Researcher: The site on this Actinomycetes integrase mixes leucine-rich patches with charged side chains, so a binder faces greasy and polar surfaces side by side. Our candidate is an 82-residue minibinder.

Target sequence: MCPGSGVKAHRLAGLLLLLYAQWPAAISRLTVDHIEETGGAVRIHLGAVPVELPAPVAELALQQVAIRRSHAVLGRTDARWLFPGGQPGRPISAWAMGERLRKLGIRLTEARSTALFQLATELPAAVLARTLGIDITVAVKWQRAAAGDWGTYAADVSRRLSSQD

Starting binder: MSSSLDKAKVEEFARENGLEVEIIEDSDGSDITVRFRDKDGKYITVHLPDEVLRQYRKVGGDTADAVIVLAHIIIVLLRRAR

Here is the predicted structure of the unmutated complex.
């Protein structure tokens, strides 16, 4: 019996890191209440301002919430947590979340930095901080790096293509 | 949708959001670049390196969904920047 820890849960957690730039510590602290379904839209509370989820992510989030709520009906003390841990009443630890993602082949630091860099090229730092919960000083740093290092990013991409050995 | 970009899915997403789309497939390194243009002529660019796509697929995602999710994040967050 492994409810809430299947392939779909790993997919949701992986999406949050790879595309939403969330650290395992932030992912592990999510509760079912961080997922809001109102007016036909699904939103996630990662920062001060909720973010609407597109259908692929919304479906995964709602499925995970439904699993956790069915466990609440059965009286499980960890049912409030989106991602349960091995200890009664506790969420998965940040370390265990990181290890699960790493075992799936995700390079945590590189993947998150790539996601942040891309988001910072398109979004103001204040938006990143308020919506994704990223520290404002970190968001400003990435925004400046994205604006200043675009040529370096392009050169790195070209170098990877040139060294196809 | 396992390993190649489902262009129809990306185009449908663009249509649903009132965006024009240009899919740039000339990446030799299996990178995906998709540009969305809004009605004001501004571009939103999604660039997914092959390394990210491979990791995303390891968690069961497909390439079109990754493009759609990143595009949607940017659009939604820009609209909430007020």
């Amino acid at each position: 019996m492994c409810p809430g820890s299947g392939v779909k849960a790993h997919r949701l957690a992986g999406l949050l890191l790879l595309l939403y730039a969330q650290w395992p510590a932030a992912i592990s602290r999510l509760t079912v209440d961080h997922i809001e379904e109102t007016g036909g839209a699904v939103r996630i509370h990662l920062g001060a301002v909720p973010v609407e989820l597109p259908a692929p992510v919304a479906e995964l989030a709602l499925q995970q919430v439904a699993i956790r709520r069915s466990h609440a009906v059965l009286g499980r003390t960890d049912a409030r947590w989106l991602f349960p841990g091995g200890q009664p009443g506790r969420p998965i630890s940040a370390w265990a979340m990181g290890e699960r993602l790493r075992k799936l082949g995700i390079r945590l630091t590189e993947a998150r930095s790539t996601a942040l860099f891309q988001l910072a090229t398109e979004l103001p730092a204040a938006v990143l901080a308020r919506t994704l919960g990223i520290d404002i000083t970190v968001a400003v740093k990435w925004q400046r790096a994205a604006a200043g290092d675009w040529g370096t990013y392009a050169a790195d991409v070209s170098r990877r293509l040139s060294s196809q050995d | 949708m396992s390993s190649s970009l489902d262009k129809a899915k990306v185009e449908e997403f663009a249509r649903e959001n009132g965006l024009e789309v240009e899919i740039i497939e000339d990446s030799d390194g299996s990178d995906i670049t998709v540009r969305f243009r809004d009605k004001d002529g501004k571009y939103i660019t999604v660039h997914l390196p092959d390394e990210v796509l491979r990791q995303y697929r390891k968690v069961g995602g497909d390439t079109a969904d990754a493009v759609i999710v990143l595009a949607h994040i940017i659009i939604v967050l820009l609209r909430r920047a007020r």

Modeller: All the structures and outcomes here are computed, and none rests on a binding measurement. At the start, the binder meets the target mainly through strand 3 and helices 2 and 3. Each round alters the current lead, the best design so far, and is compared with it.

Researcher: What happens to the binder with p.His47Thr and p.Val59Ala?

Modeller: They give a large predicted loss, and neither is kept. Thr47, on strand 3, retains the backbone hydrogen bond to target Gln118. On helix 2, Ala59 gives up valine's packing and backbone hydrogen bond with target Arg11 and touches target Leu104 instead. This round alone cannot separate the changes.

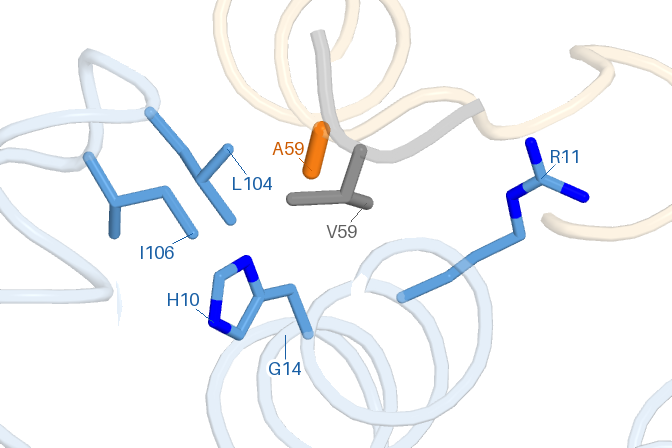
Binder p.Val59Ala, with the old side chain gray, the new one orange, and target residues including Arg11, Gly14 and Leu104 blue. Throughout, dashed lines are the polar contacts of just the one model drawn; the text follows the consensus of the predictions, so the two can differ.

Researcher: And p.Asp28Pro with p.Ile44Arg?

Modeller: The prediction is essentially unchanged, so the starting design stays. Loop position 28 makes no lasting target contact either way. On strand 3, Ile44 only grazes target Glu122, whereas arginine forms a salt bridge with it, yet the pair shows no net benefit.

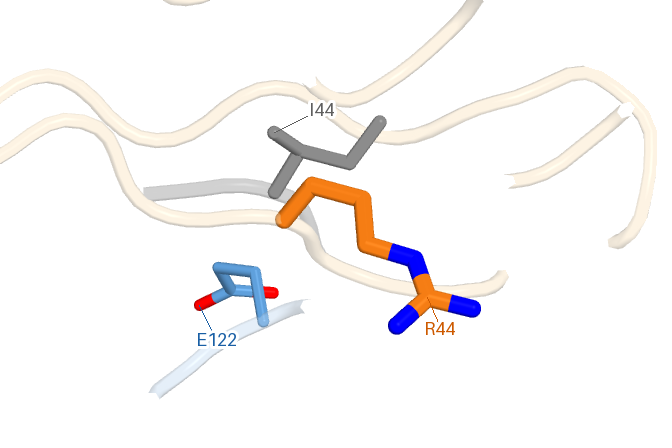
Binder p.Ile44Arg beside target Glu122.

Researcher: What about p.Leu48Glu alone?

Modeller: It is strongly disfavored by the calculation and is dropped. Leu48, on strand 3, lightly touches target Leu19, while glutamate finds no steady partner. Binder Lys58 gains a hydrogen bond to the target Gly105 backbone, but binder Gln55 and Leu77 lose target Leu18 and Leu132, respectively. A charge in these greasy surroundings probably unsettles the wider fit.

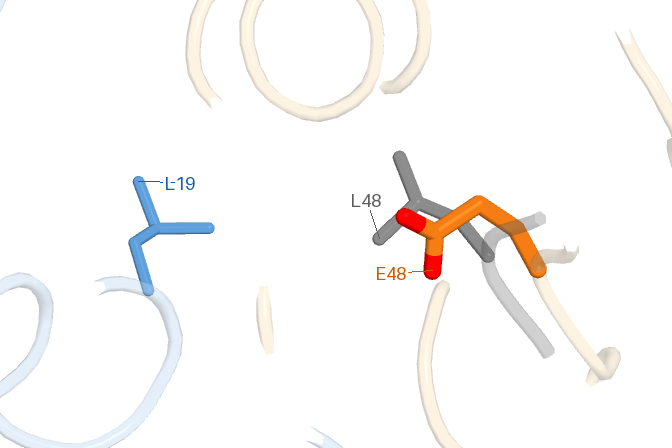
Binder p.Leu48Glu with target Leu19.

Researcher: How do p.Ile44Glu and p.Ile74Asn fare?

Modeller: They are expected to hurt, so both are discarded. Glu44 brings a negative charge near target Glu122, and Asn74, on helix 3, lies against that same residue, as isoleucine does. Contacts shift elsewhere, with binder Ile73 losing target Leu19. Charge repulsion or reduced nonpolar surface could be responsible.

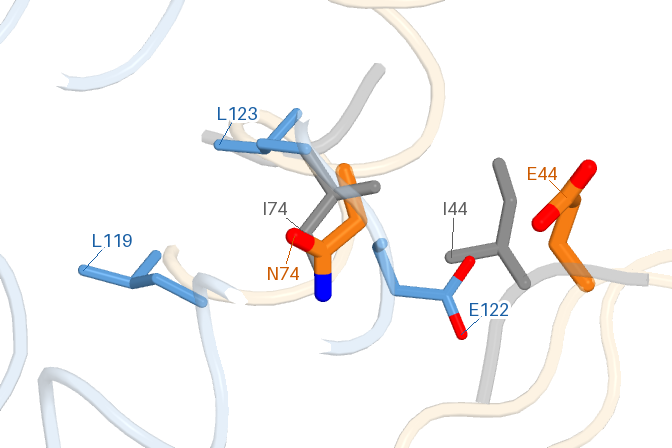
Binder p.Ile74Asn and p.Ile44Glu with target Leu119, Glu122 and Leu123.

Researcher: What comes of p.Glu51Asp with p.Leu78Tyr?

Modeller: Neither a gain nor a loss is predicted, and the current lead stands. Asp51, on helix 2, preserves the salt bridge to target Arg107 but sits near the like charge of target Glu110. On helix 3, Tyr78 only brushes target Leu123, against which leucine rests more fully.

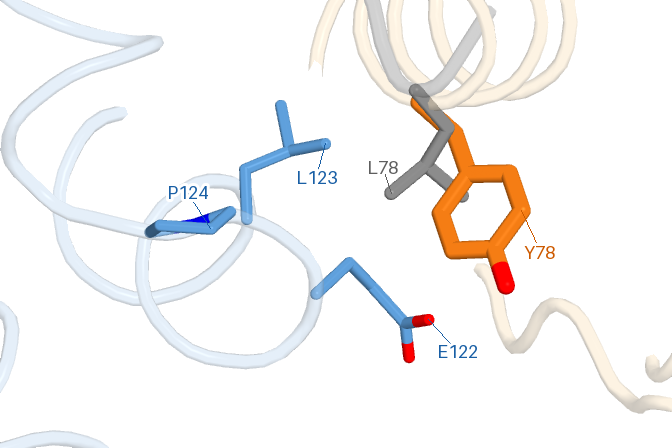
Binder p.Leu78Tyr with target Glu122, Leu123 and Pro124.

Researcher: And p.His47Thr by itself?

Modeller: It is neutral in the calculation and is not adopted. The hydrogen bond to target Gln118 survives, as suits a bond made by the backbone. By inference, the first round's large loss comes from p.Val59Ala, alone or in combination.

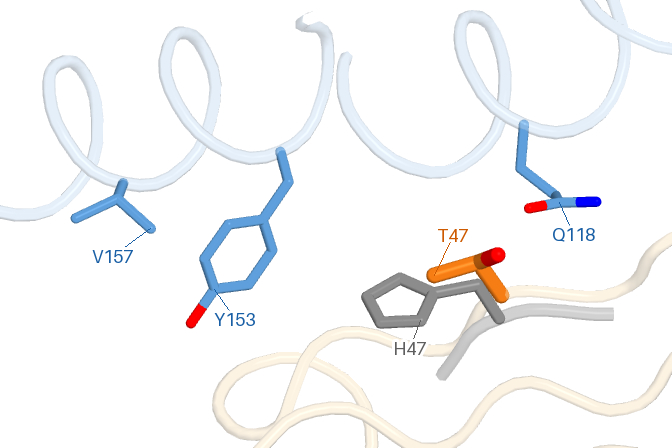
Binder p.His47Thr with target Gln118, Tyr153 and Val157.

Researcher: What do p.Glu51Met and p.His72Phe do?

Modeller: Together they leave the prediction about level, so neither is retained. Met51 trades the salt bridge with target Arg107 for packing against target Glu110 and Thr114. On helix 3, Phe72 covers the same target loop residues as histidine: Glu52, Leu53 and Pro54.

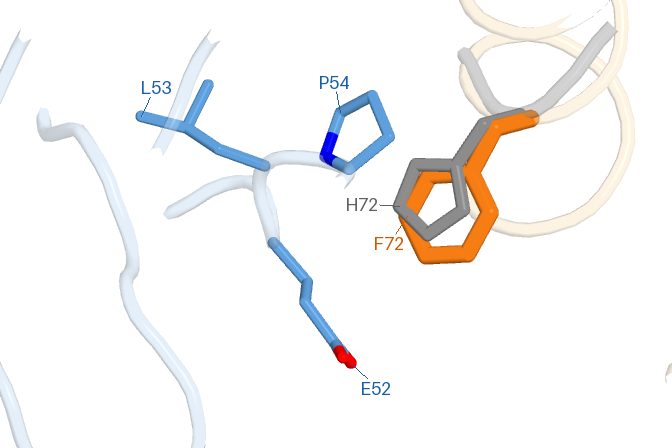
Binder p.His72Phe with target Glu52, Leu53 and Pro54.

Researcher: What is the effect of p.Gly29Val with p.Tyr43Arg?

Modeller: The calculation is indifferent to them, and they are set aside. Loop position 29 has no stable contact with the target as either glycine or valine. On strand 3, both tyrosine and arginine at position 43 merely skim target Glu122, so the added positive charge yields no salt bridge.

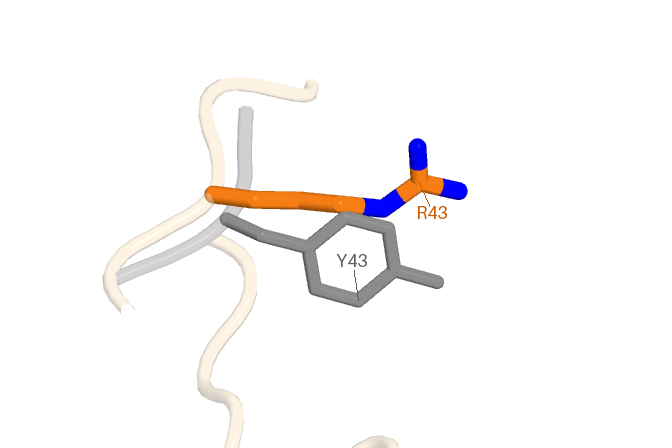
Binder p.Tyr43Arg, with no target residue near enough to be drawn.

Researcher: How about p.Glu51Arg with p.Val69Ala?

Modeller: That is a predicted gain, and both enter the current lead. Reversing the charge at position 51 moves its salt bridge from target Arg107 to target Glu110, which also gains a hydrogen bond from binder Gln55. On helix 3, Ala69 keeps target Leu19 but sheds target Tyr20, Pro54, Pro56 and Val57. Binder Val59 meanwhile shifts its packing from target Arg11 to target Leu15 and Leu18. The new polar links, a resettling around the smaller side chain, or both may account for the gain.

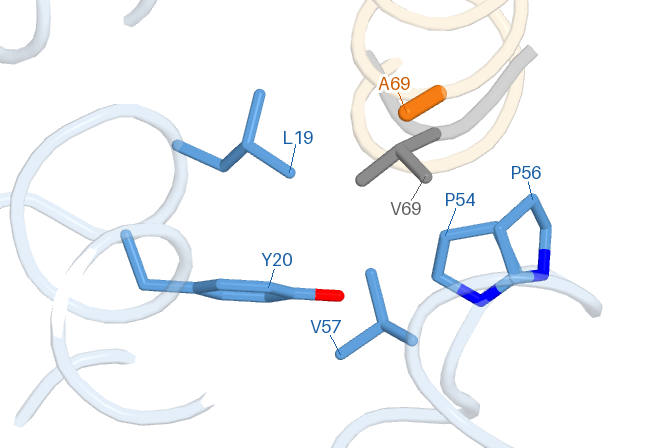
Binder p.Val69Ala with target Leu19, Tyr20, Pro54, Pro56 and Val57.

Researcher: What follows from p.Tyr56Phe and p.Leu77Ile?

Modeller: The pair is favored by the calculation, and both are carried forward. On helix 2, Tyr56 lies against target Leu18 and Leu19, and phenylalanine reaches target Leu15 as well. On helix 3, Ile77 holds on to target Val51 and Leu123 but lets go of target Thr131. Binder Val59 also picks up target Arg11 and Gly14. A ring without a hydroxyl plausibly suits the leucine patch, since burying a polar group is costly, but neither change can be credited alone.

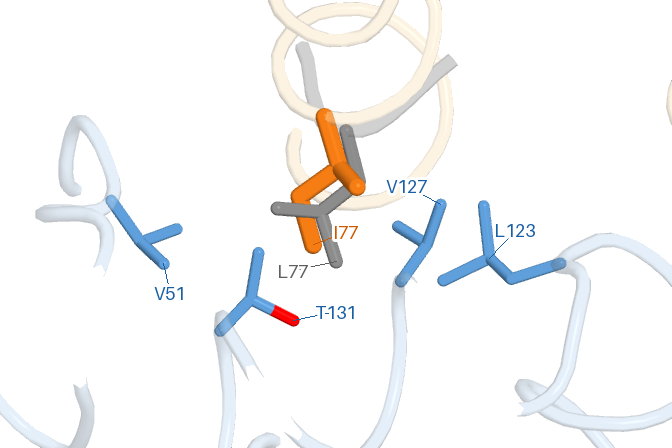
Binder p.Leu77Ile with target Val51, Leu123, Val127 and Thr131.

Researcher: And p.Phe56Val with p.Arg80Tyr?

Modeller: A large loss is predicted, so both are rejected. Where the phenylalanine ring covers three target leucines, Val56 only grazes target Leu15 and Leu18. Tyr80, on helix 3, rests on target Val49 just as arginine does. Binder Gln55 also loses its hydrogen bond to target Glu110. Valine seems too short to cover the leucine patch, which makes it the likelier cause, though tyrosine may contribute.

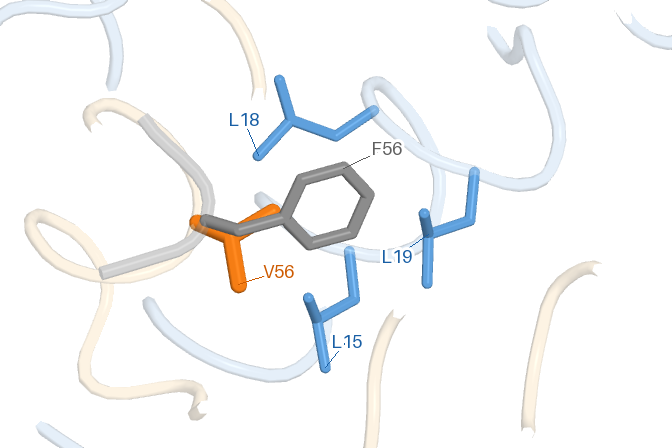
Binder p.Phe56Val with target Leu15, Leu18 and Leu19.

Researcher: How do p.Lys58Met and p.Ala69Lys compare?

Modeller: They come out roughly even with the current lead, which stays. On helix 2, Met58 settles against target Leu104, which lysine only brushes. Alanine at position 69 touches target Leu19 and, in this design, Pro54; lysine adds target Pro56 and Val57. The extra contact brings no predicted gain, and position 69 appears to have room for a long side chain.

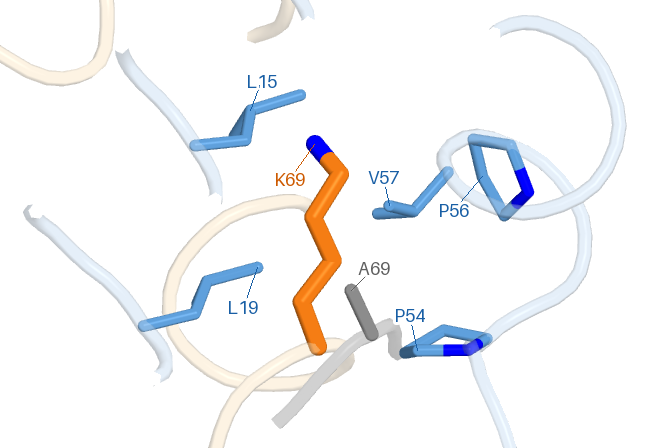
Binder p.Ala69Lys with target Leu15, Leu19, Pro54, Pro56 and Val57.

Researcher: What about p.Ile73Met?

Modeller: This change is expected to hurt and is left out. Ile73, on helix 3, sits against target Leu19, Tyr20 and Pro54. Methionine keeps Tyr20 but exchanges the other two for target Val51 and Leu119. Nearby, binder Leu70 loses target Gln118 and binder Ile77 loses target Val51. Both isoleucine and methionine are nonpolar, so shape probably matters, with the branched side chain fitting better than the longer, flexible one.

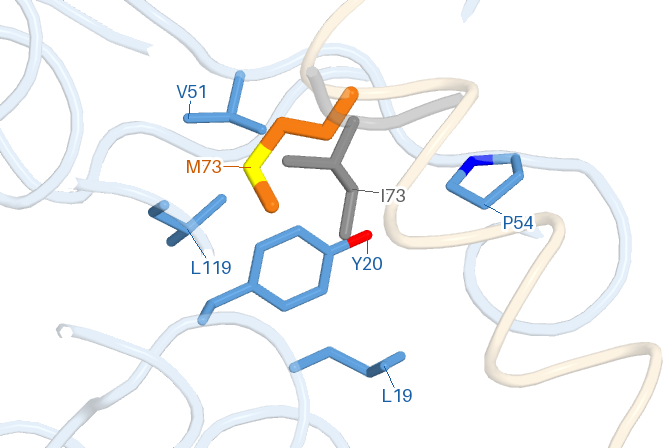
Binder p.Ile73Met with target Leu19, Tyr20, Val51, Pro54 and Leu119.

Researcher: And p.His72Phe on its own?

Modeller: It is expected to help, and it joins the current lead. Histidine here touches target Glu52 and Pro54, and phenylalanine adds target Leu53. The larger, less polar ring probably lies better along this loop. Its earlier pairing with p.Glu51Met is neutral, so either methionine offsets the benefit or the benefit depends on the changes adopted since.

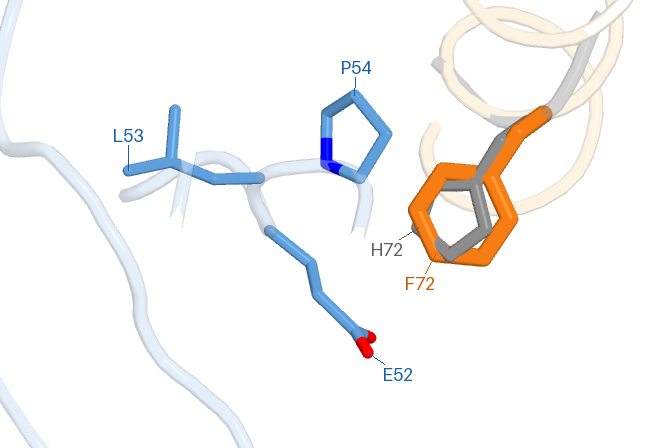
Binder p.His72Phe with target Glu52, Leu53 and Pro54.

Researcher: What do p.Thr45Arg and p.Val59Ala bring?

Modeller: They bring a predicted loss, and neither is kept. On strand 3, Arg45 preserves threonine's backbone hydrogen bonds to target Gln118 and Glu122. Val59 nestles among target Arg11, Gly14, Leu15 and Leu18, whereas alanine packs only against Leu15, though it makes a backbone hydrogen bond to Arg11. Both rounds with Ala59 lose, suggesting that this spot needs valine's extra bulk.

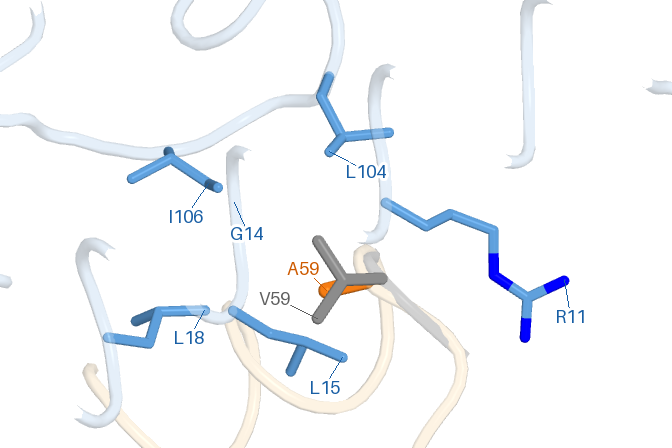
Binder p.Val59Ala with target residues including Arg11, Gly14, Leu15 and Leu18.

Researcher: And p.Thr45Arg with p.Ile73Ala?

Modeller: The calculation disfavors the pair, so the current lead is unaltered. Arg45 again keeps the backbone hydrogen bonds. Ala73 retains target Tyr20 but no longer reaches target Leu19 or Pro54, the same two that methionine gives up. That lost packing is a likely cause, although Arg45 is never tested alone and could carry a cost of its own.

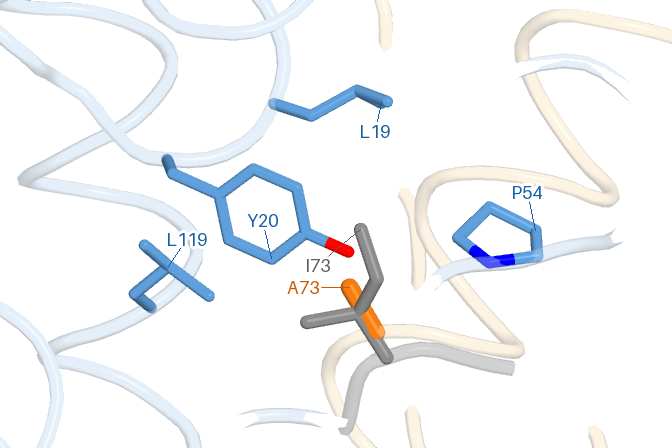
Binder p.Ile73Ala with target Leu19, Tyr20, Pro54 and Leu119.

Researcher: Which design is best overall?

Modeller: It is the one carrying p.Glu51Arg, p.Tyr56Phe, p.Val69Ala, p.His72Phe and p.Leu77Ile. It shows a large predicted gain over the start, and its interface is modelled with confidence.

Final binder: MSSSLDKAKVEEFARENGLEVEIIEDSDGSDITVRFRDKDGKYITVHLPDRVLRQFRKVGGDTADAVIALAFIIIVILRRAR

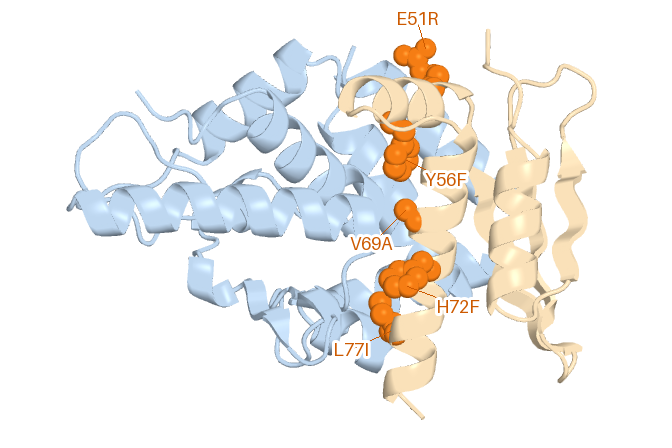
The whole final complex, with the target pale blue, the binder pale orange, and side chains that differ from the start as orange spheres.

Researcher: So what does this target want from a binder?

Modeller: The predictions favor well-fitted nonpolar side chains on two binder helices. On helix 2, an aromatic Phe56 and a branched Val59 cover the patch formed by target Leu15, Leu18 and Leu19. On helix 3, Phe72 lies along the target loop from Glu52 to Pro54, Ile73 spans target Leu19, Tyr20 and Pro54, and Ile77 meets target Val51 and Leu123. Among these, only Phe72 and Ile73 are supported by single changes.

For polar contacts, the favored design links binder Arg51 and Gln55 to target Glu110, although arginine's contribution cannot be separated from that of Ala69. Binder positions 45 and 47 hydrogen-bond through the backbone to target Gln118, and 45 also to target Glu122.

The predictions argue against shrinking binder positions 56 or 59, swapping Ile73 for methionine or alanine, putting glutamate in place of Leu48, or combining an acidic residue at 44 with a polar one at 74.